# Changes to a minibinder against a Lamiales dirigent protein

The binder covered a surface of a Lamiales dirigent protein where loops bearing prolines and charged residues met a strand and a short helix with exposed phenylalanines. It was a helical minibinder of 64 residues. Nothing was measured: all structures and effects on binding were computational predictions.

Target sequence: MSNATNQSPKAVENWMENLKQSKPKVTKLHFYYHNSRNPEMNLSAVQVASAPVFSAQPPYFGVLTITDDPLTAGPEISSKRVGYAQGFYATSSLEEVSMLMGVTFVFTDGECNGSTLAVLGRNPIEERYRELPIVGGTGVFRLARGIVTLQTYFFNFTMALAIVEMNVVALHY

Starting binder: MKKRTREEIKEFVEAFYDENRDSAEDDVDLIYEMIKVLKKSGYTADERFEAMVILSDAIEEKQQ

At the start, binder helix 2 lay against target I125 to R128, T152 and F155. Helix 3 reached from the target loops around P58 and E95 to N156, F157 and T158. Each variant was compared with its parent, the best design up to that point, and all changes were in the binder.

1. K39H, D46L and F49L together were expected to make little difference. Binder H39 replaced salt bridges to target E96, E126 and E127 with a hydrogen bond to E126, while L46 still rested on target P58. The smaller L49 kept target P58 and F157 but no longer reached Y60 or V97. The contacts did not explain why these losses were tolerated. The starting design remained the parent.

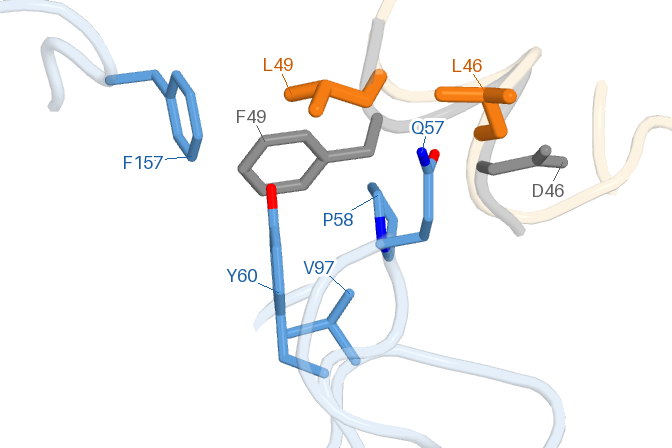
F49L and D46L beside target Q57, P58, Y60, V97 and F157, with old side chains in gray, new ones in orange and target residues in blue. Dashes in these pictures mark polar contacts in a single prediction; the text goes by what most predictions agree on, which may be fewer bonds.

2. D26E, R48Y and F49M were expected to hurt greatly. The variant could not be placed reliably on the target, so its contacts were unknown. In the parent, binder D26 paired with target R128, F49 lay among hydrophobic target residues, and R48 bonded to target E126 and the E95 backbone. Losing the arginine's charge was a plausible cause, though it was not isolated.

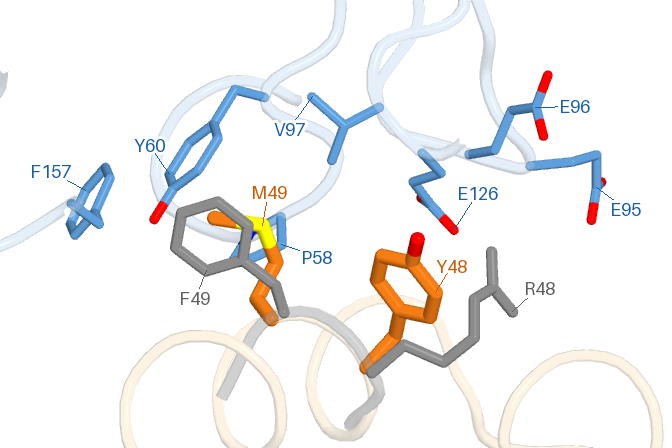
F49M and R48Y laid onto the parent's pose, near target P58, Y60, E95, V97, E126 and F157.

3. Combining I35S, D46M and F49I left predicted binding about the same. Binder S35, like the isoleucine, only grazed target E126, and M46 leaned on target Q57 instead of P58. Binder I49 gave up target Y60 and F157 but reached E126. Binder M52 picked up F157, perhaps compensating, while K39 lost E126. The changes were not kept.

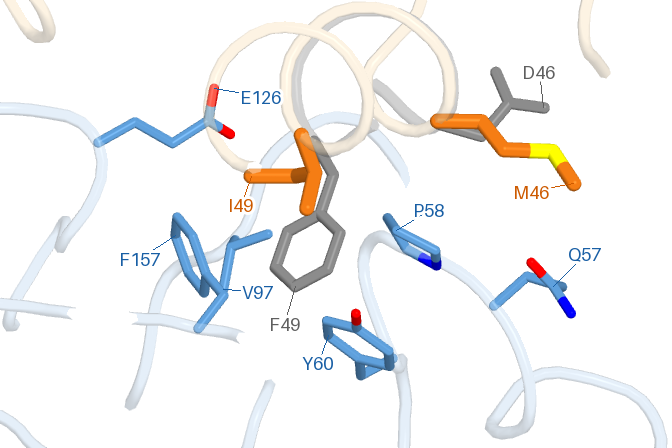
F49I and D46M with target Q57, P58, Y60, V97, E126 and F157.

4. I35R alone was expected to hurt. The isoleucine had sat just within reach of target E126, and an arginine might in principle have paired with that acid. No dependable model of the complex emerged, leaving the cause uncertain.

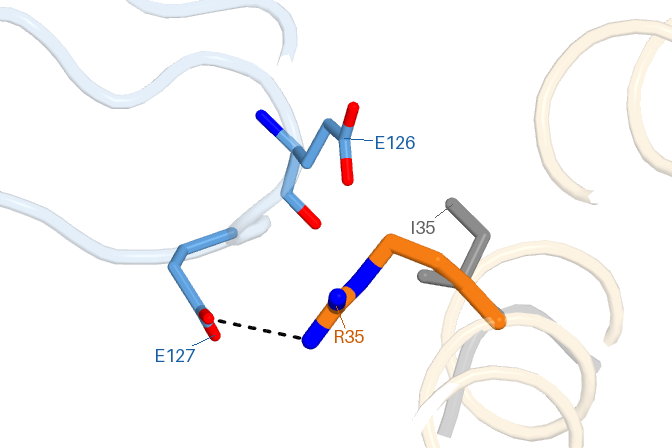
I35R near target E126 and E127.

5. A15K was expected neither to help nor to hurt, and was not kept. On binder helix 1, neither alanine nor lysine made lasting contact with the target, which probably explained the tolerance. Elsewhere, binder M52 gained contact with target F157.

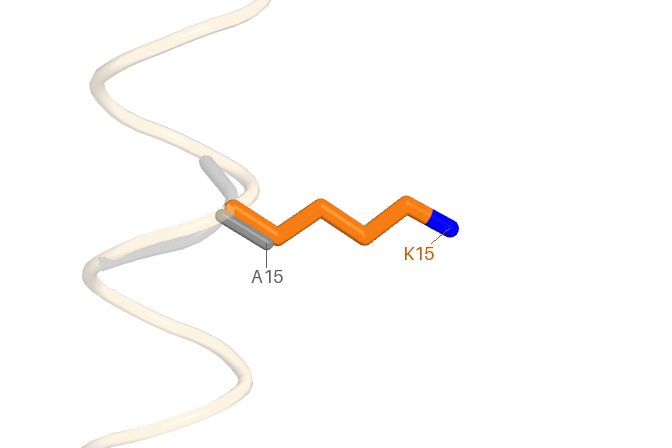
A15K, with no target residue close enough to be drawn.

6. D46N was expected to help, and this variant became the parent. On binder helix 3, the asparagine kept the aspartate's packing against target P58 and added a hydrogen bond to its backbone. An amide can donate to a backbone carbonyl, which a charged aspartate cannot, and this likely contributed. Binder I35 also settled against target E126, and A45 against target E95 and E96, although K39 lost its salt bridge to E126.

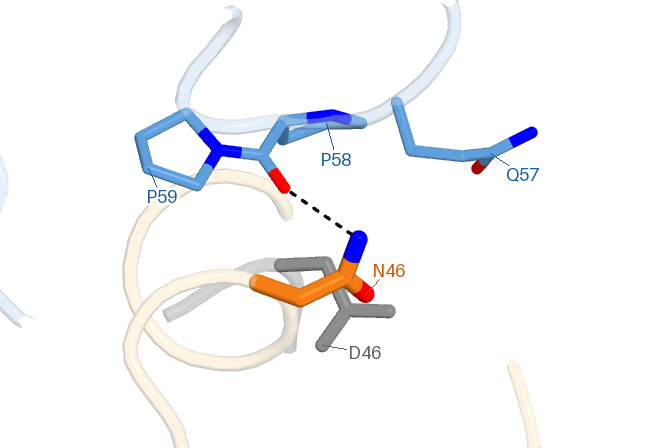
D46N beside target Q57, P58 and P59.

7. I35K was expected to hurt severely. The lysine lay against target E126, as the isoleucine had, but formed no salt bridge. Binder K39 lost its packing there, and binder D29 its salt bridge to target R128. Taken with I35R, this suggested that another positive charge fitted poorly near binder K39 and R48.

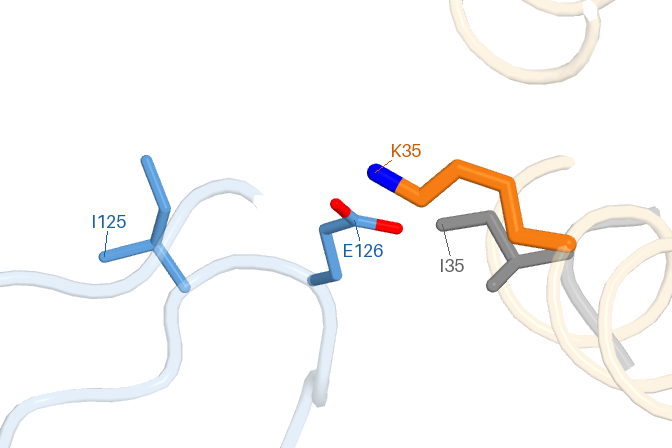
I35K with target I125 and E126.

8. With M52F, binding was expected to suffer greatly. The binder's methionine had rested on target V97 and F157, whereas the ring lay on F155. Binder I31 and Y32 both lost F155, so the rigid ring may have displaced helix 2 from its own contacts.

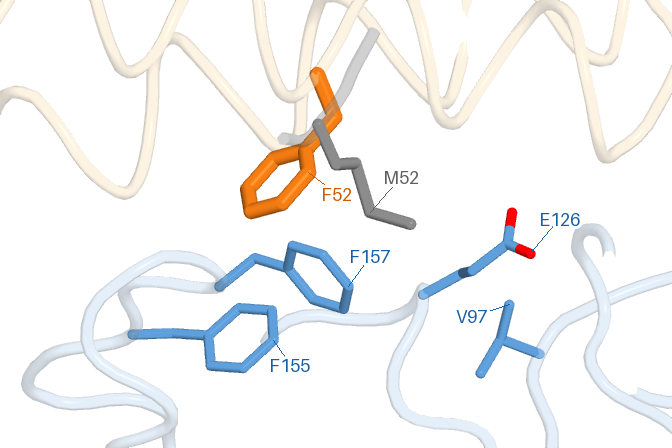
M52F among target V97, E126, F155 and F157.

9. Y32Q was expected to hurt badly. The binder's tyrosine had spread across target E126, E127, R128, T152 and F155, hydrogen bonding to T152 and the I125 backbone. Glutamine found backbone hydrogen bonds at E126 and R128 but packed only against R128. Those polar contacts apparently could not replace the broad ring.

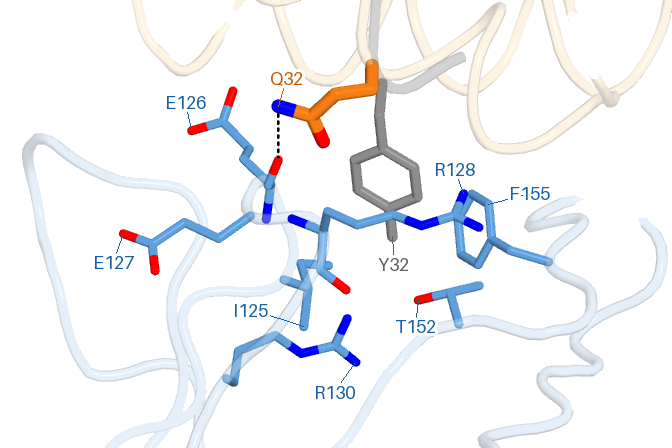
Y32Q with target I125 to R128, R130, T152 and F155.

10. The change D57L was expected to hurt. Binder D57 had hydrogen bonded to target N156 and T158, while leucine, whose side chain cannot do so, merely brushed T158. This edge of the site seemed to prefer a polar partner.

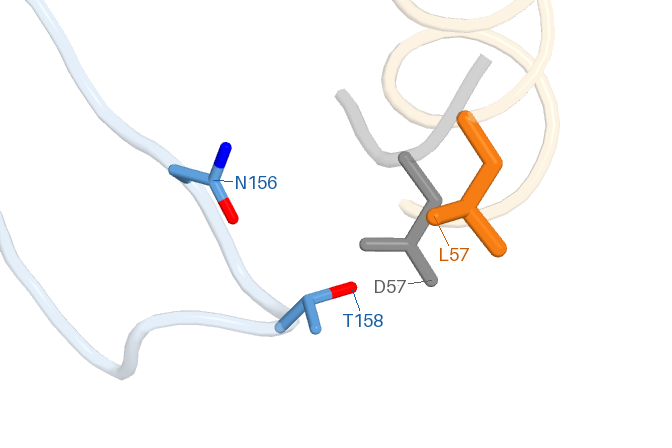
D57L beside target N156 and T158.

11. Together, D26T, D29Q and V53H were expected to hurt. Both binder aspartates had formed salt bridges with target R128; T26 made no lasting contact and Q29 only rested against it. Binder H53 touched target F157 as valine had. The lost charge pairing may have mattered, but the three effects could not be separated.

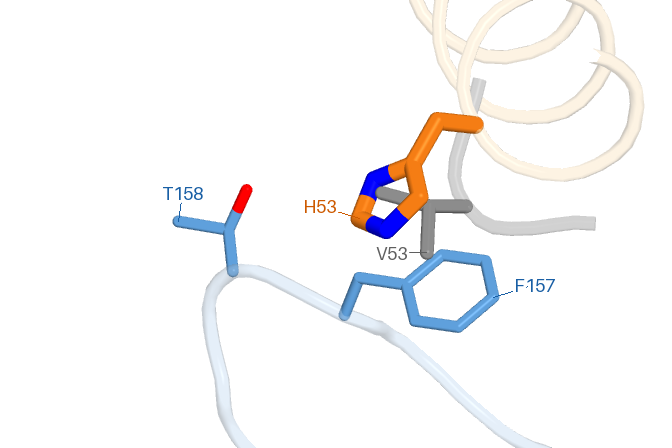
V53H near target F157 and T158.

12. F49Y was expected to help and was carried forward with D46N. The binder's tyrosine met the same target residues as phenylalanine: P58, P59, Y60, V97 and F157. Aromatic rings pack well against prolines and other rings, and that fit was preserved. The added hydroxyl showed no new hydrogen bond, so the contacts did not explain the gain.

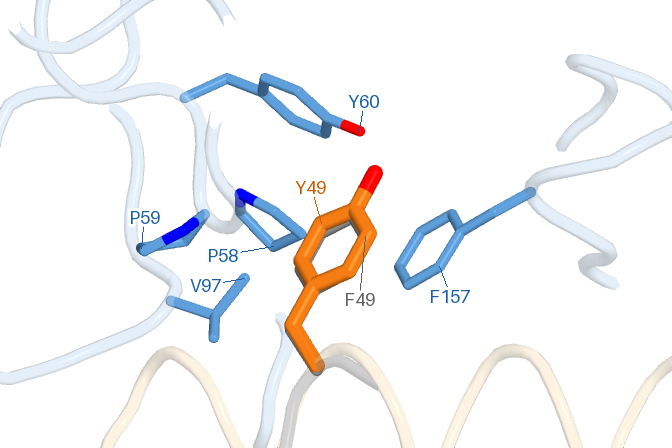
F49Y among target P58, P59, Y60, V97 and F157.

13. The combination of D26N, I31L and V53F was expected to help, and all three entered the parent. Binder N26 gave up the salt bridge to target R128, while L31 reached target F157 as well as F155. Binder F53 kept F157 and added target P58 and T158, its backbone hydrogen bonding to the latter. Binder D27 and V28 gained target F155 as Y32 left it and bonded to target R130. Broader hydrophobic packing plausibly outweighed the lost charge pair, though no single change could be credited.

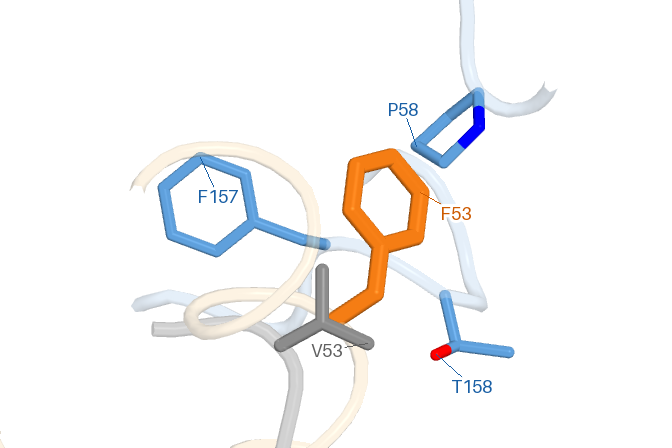
V53F with target P58, F157 and T158.

14. L31Y, Y49I and E60P were expected to hurt a great deal. Binder Y31 lost target F157, and I49 kept only target Y60 and V97. Binder E60 had hardly reached target N156, but proline, which made no lasting contact, may have disturbed the end of helix 3. Isoleucine at 49 had been tolerated in variant 3, so it could not simply take the blame.

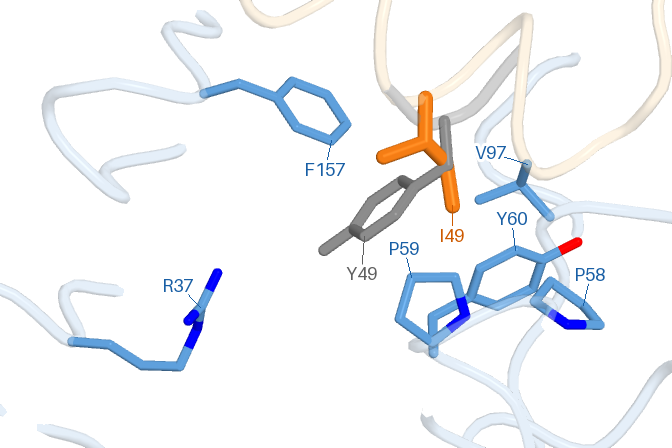
Y49I near target R37, P58, P59, Y60, V97 and F157.

15. D29E, A45I and F53Y brought a large drop in predicted binding. Binder E29 lost the salt bridge to target R128 despite keeping its charge, and Y53 lost target P58. The bulkier I45 left target Y60 but added P59, L94 and V97, while binder M52 lost V97. Crowding there was one possible cause among several.

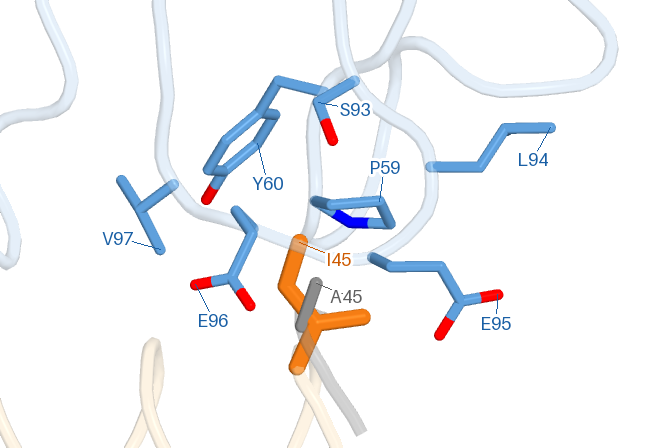
A45I beside target P59, Y60 and S93 to V97.

16. R48K was expected to hurt sharply. Lysine kept the salt bridge to target E126 but lost the hydrogen bond to the E95 backbone, and binder helix 2 lost some packing on target F155 and F157. Arginine's branched head probably held two target loops at once in a way lysine could not.

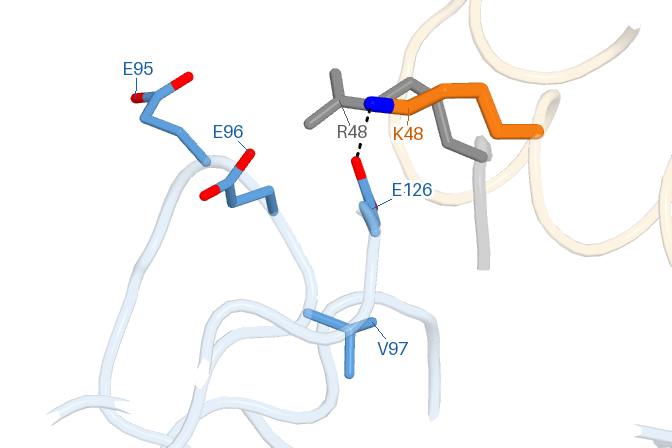
R48K with target E95, E96, V97 and E126.

17. For E33Q, no appreciable effect was expected, and the parent stayed. Although next to binder Y32, neither side chain made lasting contact with the target, so the charge here probably mattered little.

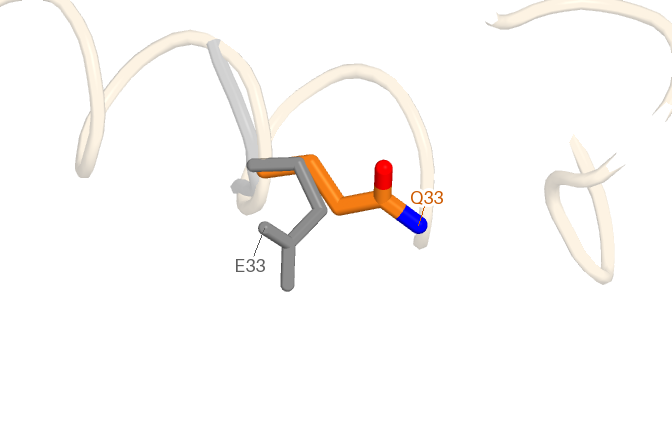
E33Q, with no target residue near enough to be shown.

The best design was variant 13, carrying D26N, I31L, D46N, F49Y and V53F. Its predicted binding was far better than that of the start, and its interface was modelled with confidence.

Final binder: MKKRTREEIKEFVEAFYDENRDSAENDVDLLYEMIKVLKKSGYTANERYEAMFILSDAIEEKQQ

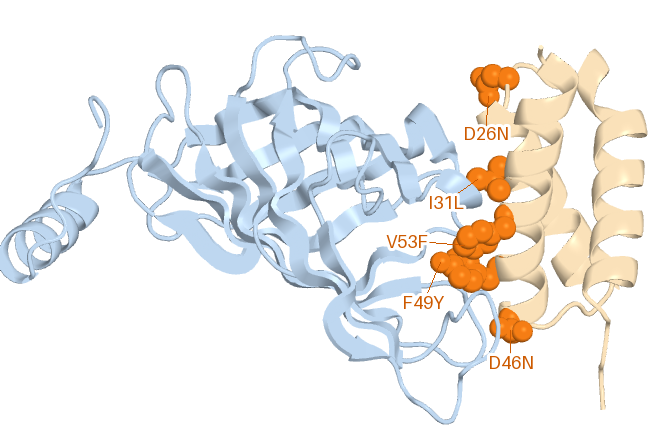
The whole final complex, with the target in pale blue, the binder in pale orange and side chains that differ from the start as orange spheres.

The predictions favored a binder with aromatic Y49 and F53 on the surface around target P58 and F157, supported by flexible M52 and aliphatic L31, although L31 and F53 were only introduced together, along with N26. They favored binder Y32 across the target loop from I125 to R128, and arginine specifically at 48, between target E95 and E126. At the edges, they were consistent with keeping binder D29 opposite target R128 and polar D57 opposite target T158. Asparagine was preferred over aspartate at binder position 46, though its P58 contact did not persist in the final model. They argued against a positive charge at binder position 35, phenylalanine at 52, leucine at 57, lysine at 48 and loss of the ring at 32.